Our target is a bacterial CBS domain-containing protein, or possibly one domain of it. The site spans helices, short stretches of strand and the loops around them, and the binder is a 119-residue nanobody.

Here is the target: MLHIRDIMTTRVATVSMDDRLSVIKEIFEQAHFRHLLVLEEEELVGVISDRDLFRAISPYLDSEAEMSRDTETLNRRAHQIMSRHPITIAPQLTVREGVKLMLEKNVSCLPVLENGALVGIISWKDLLRAALDSDAF

And here is the starting binder: QLQLVESGGGLVQPGGSLRLSCEASGFTFSGQPVYWYRQAPGKQRELVAFITSSGNPNYADSVKGRFTISRDNAKNTVYLQMNSLRPEDTAIYYCAKYTLENLRVVTYWGKGTPVTVSS

The predicted pose of the binder on its target:
């Protein structure tokens, strides 16, 4: 039986609540993360997806039509766009329990906490990969 | 090893101009956002300007129309051209770059270059 800890991504990028979107955009572009976890003094307080970022910034950034007002959208902070109160999961739970929780809560990822400490993240991609590696399909 | 070195600060009369430089070593500025901050005595460090990866600037309201940020990738250097300087522009000016280290955002600061605007 597979557990969350068996399939979770342990290399999870974090940002602080006051980081500007210009910084967050750079991280998504360079490091190929789909999600960033937002911390306040080491406490998990939110999640930002690449889709959250793209909804928040000007569509004209990095185009020939870019103007200084478009770069102003990059001055917003992580806490202004993050999903607050993220739903989390413990690493000892089963993959089935993780899938059920993601469906019930309509979330695309679950930060994984063990004894209050961030130890990983699990996404639909991790779940689909685990399903492909099993006889479930 | 990433290092940022600012230069070009000094004493200047009101209405004067200075050009600050930030030179990087241990990495390349090309395609990277770069930030200029300043800190006046007794005040918090504040963002002055940044240049995006695509080369487009953003400025704090207090410096719009007077300051210009630019980059020269051949010299691995970012500039802050400061015109029409005022006494309230007096501060230590820092360039900054954000990096991801151990999966966390870390800010690299230069040593700072002091700018004094006075009669």
């Amino acid at each position: 039986m597979l557990h969350i800890r068996d399939i979770m991504t342990t290399r999870v990028a974090t940002v602080s609540m006051d980081d500007r979107l210009s910084v967050i955009k750079e991280i998504f572009e360079q490091a190929h993360f789909r999600h960033l976890l937002v911390l306040e003094e080491e406490e998990l307080v939110g999640v930002i997806s690449d889709r959250d970022l793209f909804r928040a910034i000007s569509p004209y950034l990095d185009s020939e039509a870019e103007m200084s007002r478009d770069t102003e959208t990059l001055n917003r902070r992580a806490h202004q766009i993050m999903s607050r109160h993220p739903i989390t999961i413990a690493p000892q739970l089963t993959v089935r329990e993780g899938v059920k929780l993601m469906l019930e809560k309509n979330v695309s990822c679950l930060p994984v906490l063990e004894n209050g400490a961030l130890v990983g993240i699990i996404s639909w991609k991790d779940l689909l990969r685990a399903a492909l590696d099993s006889d479930a399909f | 090893q990433l290092q940022l070195v600012e230069s070009g600060g000094g004493l200047v009369q009101p209405g004067g101009s200075l050009r600050l430089s930030c030179e990087a070593s241990g990495f390349t500025f090309s395609g990277q956002p770069v930030y200029w901050y300043r800190q006046a005595p007794g005040k918090q460090r504040e963002l002055v300007a940044f240049i995006t990866s695509s080369g487009n600037p953003n400025y704090a309201d207090s410096v719009k129309g007077r300051f210009t940020i630019s980059r020269d990738n051949a010299k691995n250097t970012v500039y802050l051209q400061m015109n029409s300087l005022r006494p309230e522009d007096t501060a230590i000016y820092y360039c900054a770059k954000y990096t991801l280290e151990n999966l966390r955002v870390v800010t690299y600061w230069g040593k700072g270059t002091p700018v004094t605007v006075s009669s």

Every structure and every effect on binding I describe is a computed prediction, and nothing is measured. Numbering is sequential along each chain, with no antibody scheme. Each design is made from the best so far, the incumbent, and compared with it.

We begin with the binder's F50→K variant, which is predicted to associate far less readily than the start. In CDR2, F50 rests against the target's L74. Lysine puts a charge where an aromatic ring meets a hydrophobic side chain, probably a poor trade, though the variant has no reliable pose to inspect.

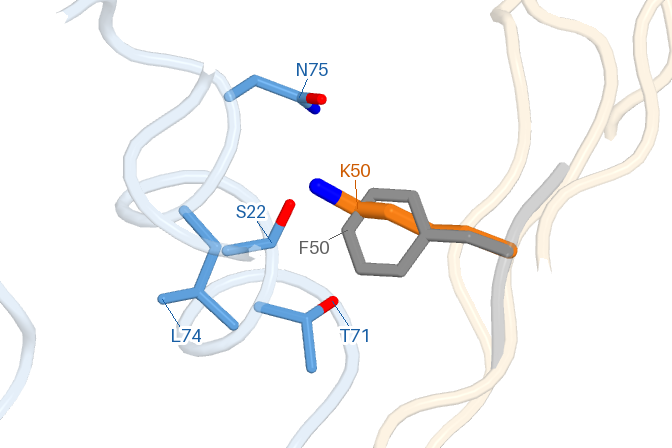
F50→K is laid onto the earlier pose near target S22, T71, L74 and N75, with the old side chain gray, the new one orange and target residues blue. These views use one predicted model apiece and draw its polar contacts as dashes; some don't hold up in repeat predictions, and the text doesn't count them.

With Y35→L, the modelled binder appears to hold the target much less tightly. Y35, in CDR1, lies against target S22 and hydrogen-bonds to it. The new arrangement is uncertain, but leucine has no polar group, and this position may need one.

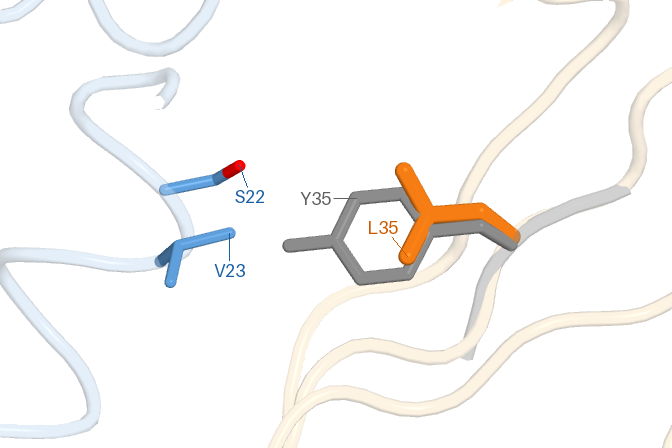
Y35→L is laid onto the earlier pose beside target S22 and V23.

Carrying F50→Q, the predicted complex appears far less stable than the incumbent's. Again the ring against target L74 goes, and no dependable pose emerges. Glutamine is neutral, so the loss of hydrophobic bulk explains both edits here more plausibly than charge does.

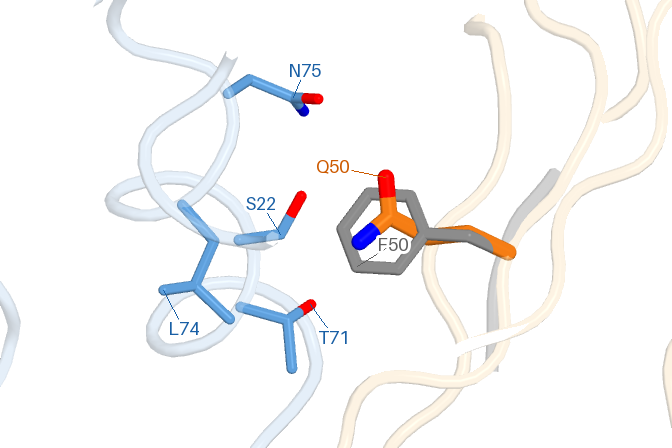
F50→Q is overlaid on the earlier pose near target S22, T71, L74 and N75.

Honestly, the design with T52→N and L103→R looks like a step backward in prediction. The incumbent's T52 touches target T71, while L103, in CDR3, nestles among target R11, V12, A13 and F33 and pairs backbones with T14. Arginine beside R11 could be repelled, but with an unsettled pose and two edits, we cannot assign blame.

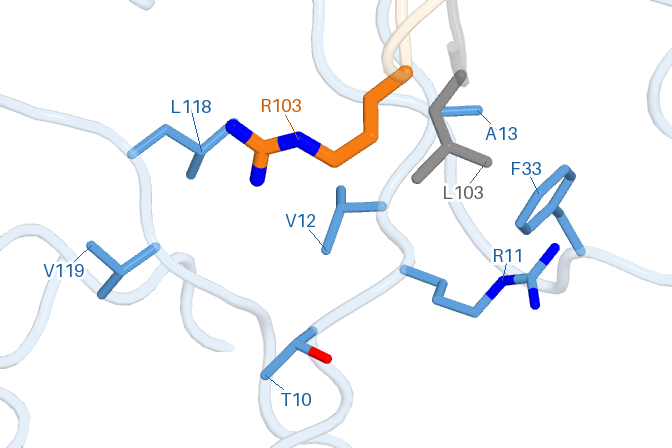
L103→R is shown among target R11, V12, A13 and F33.

Consider R104→H, which is computed to worsen binding. The binder's R104 forms a salt bridge with target E42. Histidine is shorter and mostly uncharged, so it probably cannot keep that bridge, although its placement is unclear.

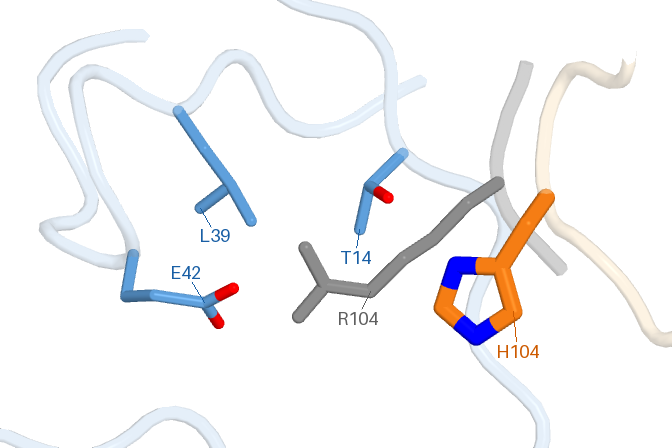
R104→H appears with target T14, L39 and E42.

Once P33→K and L103→S are made, binding is expected to fall sharply. The binder's P33 leans on target E26, so lysine might seem a natural partner, yet no trustworthy pose results. Serine probably gives up much of leucine's packing around target V12 and F33. Either edit could be responsible.

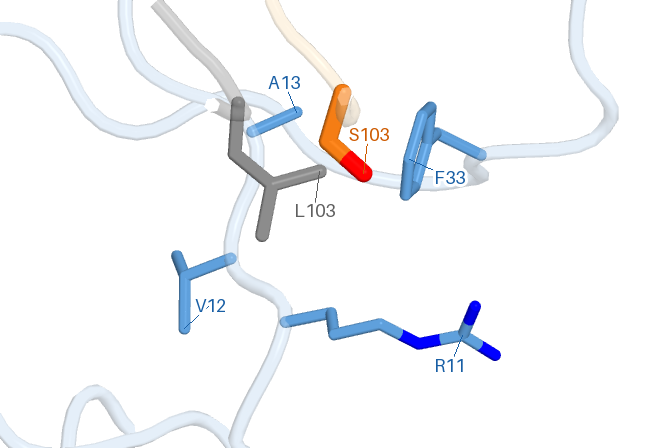
L103→S is shown with target R11, V12, A13 and F33.

The variant with S53→D and S54→V is predicted to associate less readily. In CDR2, S53 only grazes target D62, while S54 hydrogen-bonds to it. The new geometry is unresolved, but aspartate could bring like charges together, and valine has no hydroxyl to offer.

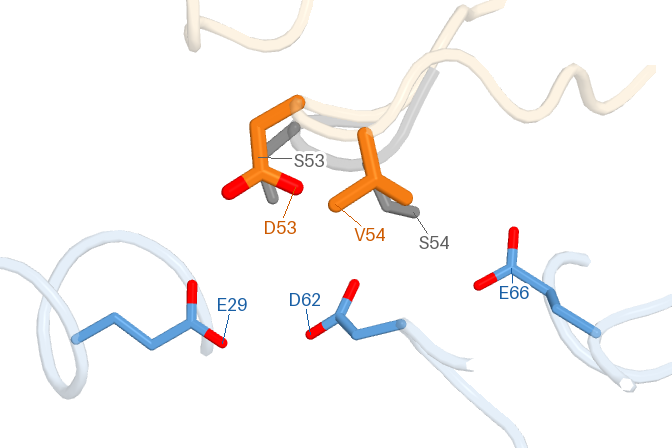
S53→D and S54→V appear near target E29, D62 and E66.

With N58→I, the modelled binder appears to bind far less tightly. Its N58 hydrogen-bonds to T71, E72 and N75 along a target helix. Isoleucine cannot be placed with confidence, but its side chain can neither donate nor accept those bonds, which likely explains the loss.

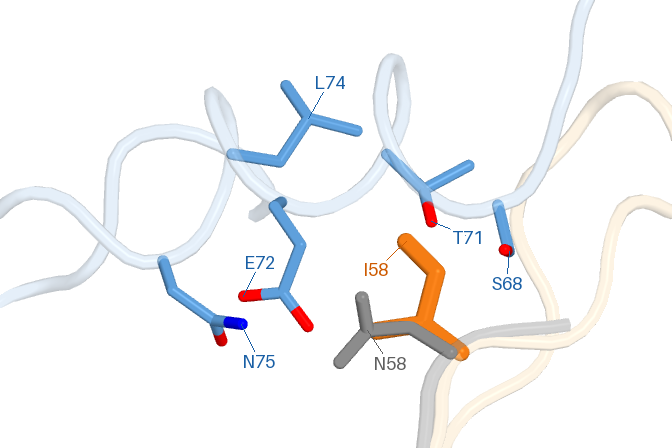
N58→I is laid onto the earlier pose by target T71, E72 and N75.

Carrying V105→H, the computed complex appears much less stable. In CDR3, V105 sits against target V15 and V23. A larger, polar ring presumably fits this hydrophobic patch poorly, though we have no firm pose to confirm it.

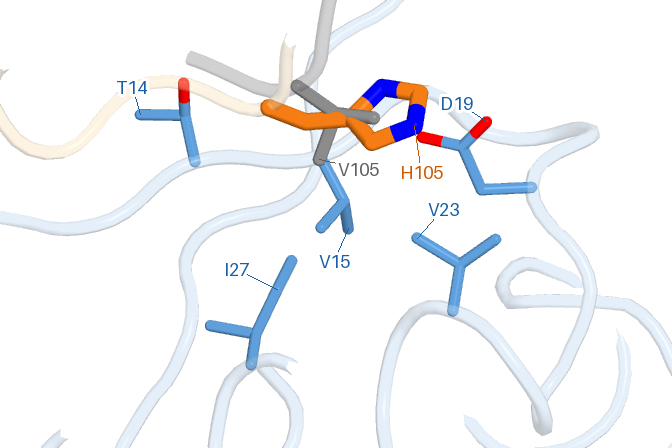
V105→H is shown among target V15, D19, V23 and I27.

The G31→I design, frankly, looks like an improvement in predicted binding. Neither glycine nor isoleucine at this CDR1 position keeps a consistent contact with the target, so the contacts do not explain the gain. Isoleucine might restrict the loop's flexibility. This design becomes the incumbent.

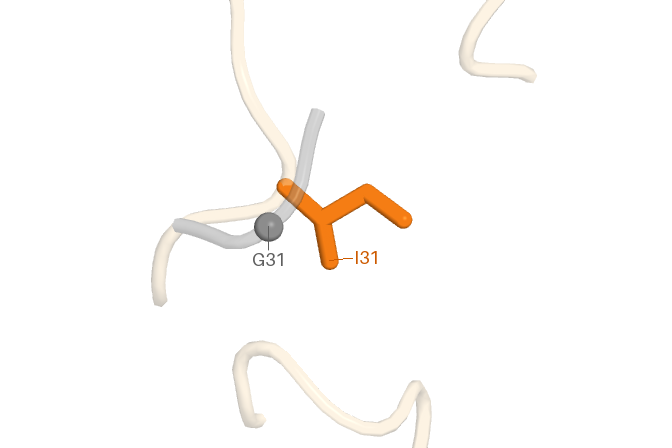
G31→I is shown with no target residue close enough to draw.

Take P33→V with P57→T, which together are predicted to improve binding greatly. Where proline touches only target E26, V33 also reaches S22 and V23, and its backbone hydrogen-bonds to E26. The binder's T57 keeps proline's backbone bond to target T71. Elsewhere, binder Q32 gains a backbone bond to target E26, binder N56 trades packing on target E66 for a bond to D62, and binder V105 meets target D19. Removing the prolines may let the loops settle more closely, but neither edit earns separate credit. Both go forward, along with I31.

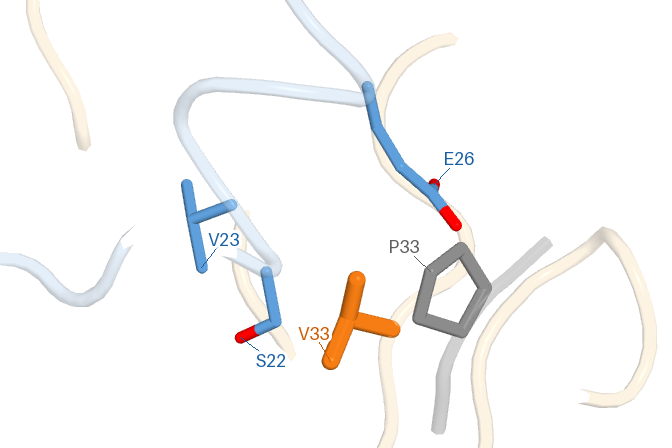
P33→V appears beside target S22, V23 and E26.

Once I31→L and Y35→Q are in place, binding is expected to stay about level. The incumbent's I31 now touches target I27, and leucine adds E26 and Q30. Glutamine keeps tyrosine's hydrogen bond to target S22 but loses its contact with R20. Binder V105 exchanges target D19 for I27 and a backbone bond with T14. Gains and losses may cancel, and the incumbent stays.

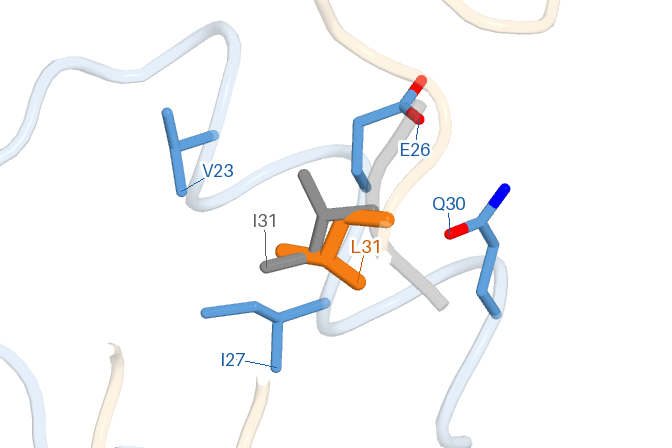
I31→L is shown with target V23, E26, I27 and Q30.

The variant with Y35→R and N58→L is predicted to associate far less readily. Binder R35 still bonds to target S22, though it no longer touches R20. Binder L58 lies against target T71, E72 and N75 without asparagine's hydrogen bonds, and its neighbor T57 loses its backbone bond to T71. That echoes N58→I and suggests packing cannot replace these bonds, although arginine may contribute.

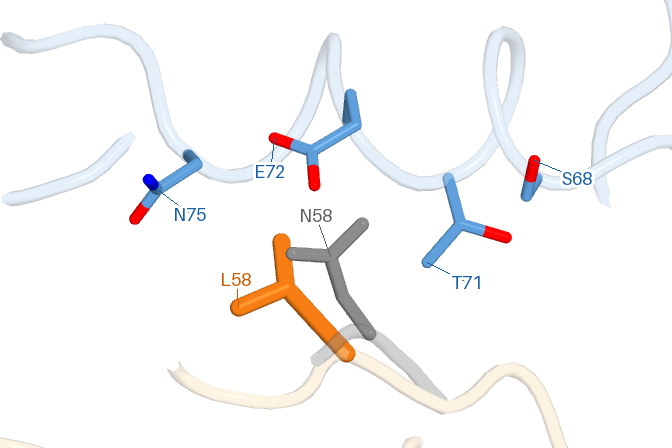
N58→L appears alongside target S68, T71, E72 and N75.

With S54→D and R104→E, the modelled binder appears to grip much less tightly. The incumbent's S54 only brushes the target. Aspartate gains a salt bridge to target K25, but sits close to the acidic E29 and D62. Meanwhile, binder E104 loses the bridge to target E42 and scarcely reaches T14. Either change in charge could outweigh the new bridge.

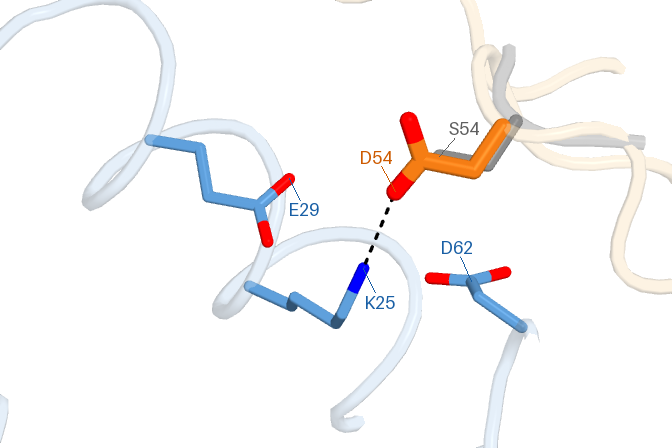
S54→D is shown near target K25, E29 and D62.

Carrying L100→F and L103→D, the predicted complex appears less stable. In CDR3, F100 extends leucine's contact with target I27 to A13 and F33. Binder D103 keeps the backbone pairing with target T14 and forms a salt bridge with R11, but surrenders leucine's packing. That loss may dominate, though the edits are not separated.

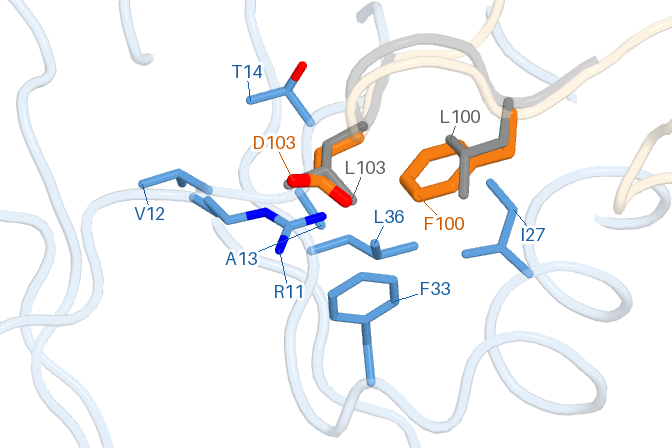
L100→F and L103→D appear among target R11, A13, T14, I27 and F33.

Honestly, the design with Y35→D and L103→E looks like a wash in prediction. Binder D35 exchanges the bond to target S22 for a salt bridge with R20, which binder F50 now also touches. Binder E103 bridges to target R11 while keeping the T14 pairing and packing on R11, V12 and F33, perhaps because glutamate is longer than aspartate. Neither edit is carried forward.

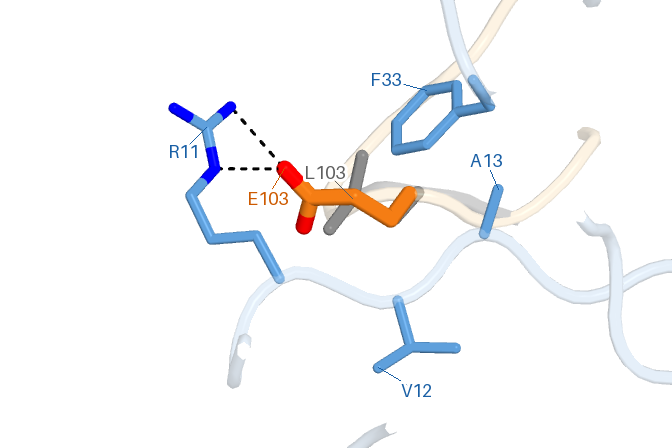
L103→E is shown beside target R11, V12, A13 and F33.

Consider N56→S, which is computed to improve binding. In CDR2, serine keeps asparagine's hydrogen bonds to target D62 and E66 and gives up its contact with L74. Farther away, binder I31 gains packing and a backbone bond with target Q30, binder L100 reaches target A13, and binder Q32 loses its bond to target E26. A smaller donor may let the nanobody seat itself better. The edit is kept.

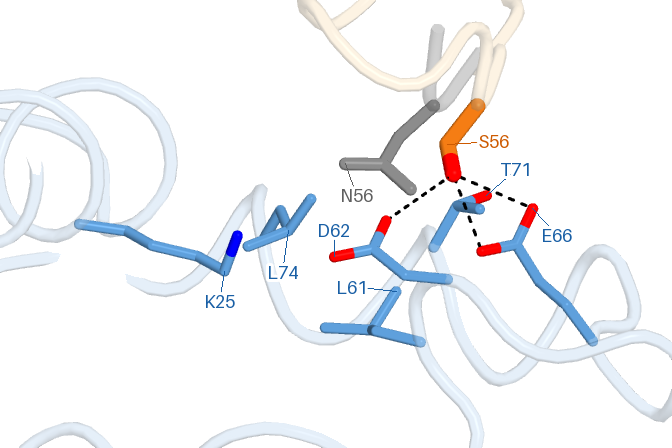
N56→S appears near target D62, E66, T71 and L74.

That makes the best design overall the one carrying G31→I, P33→V, N56→S and P57→T, with a confidently modelled interface and far better predicted binding than the start.

Here is its sequence: QLQLVESGGGLVQPGGSLRLSCEASGFTFSIQVVYWYRQAPGKQRELVAFITSSGSTNYADSVKGRFTISRDNAKNTVYLQMNSLRPEDTAIYYCAKYTLENLRVVTYWGKGTPVTVSS

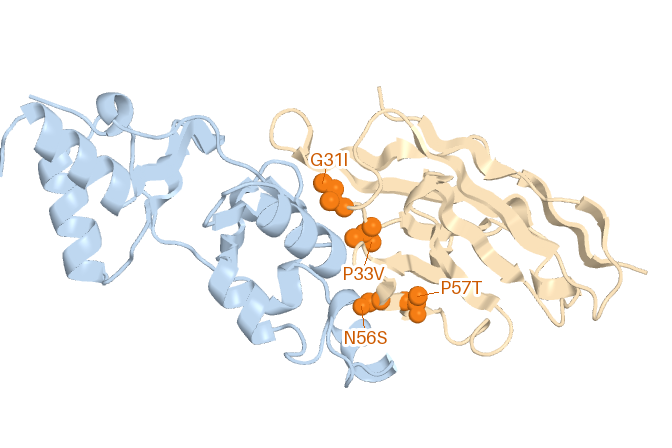
The whole final complex shows the target in pale blue, the binder in pale orange and the side chains that differ from the start as orange spheres.

So what does this target want? The predictions favor hydrophobic binder residues at its nonpolar patches: F50 against target L74, V105 against target V15 and V23, and leucines at 100 and 103 around target A13 and F33. They favor hydrogen-bonding side chains in CDR2, with N58 facing target T71, E72 and N75, and serines at 54 and 56 beside the acidic loop bearing target D62 and E66. The binder's R104 supplies a positive charge for target E42, and its K97, never varied, does the same for target E26.

They also favor isoleucine over glycine at binder position 31, and V33 with T57, as a pair, over the prolines. Position 35 seems to need a polar group that reaches target S22 or R20. Tyrosine serves, while glutamine and aspartate hold level in paired edits, as does glutamate at 103.

What the predictions discourage is a polar side chain at binder position 50 or 105, a purely hydrophobic one at 35 or 58, the loss of arginine at 104 and, more tentatively, acids at 53 or 54. On this surface, a new salt bridge alone is no promise of better predicted binding.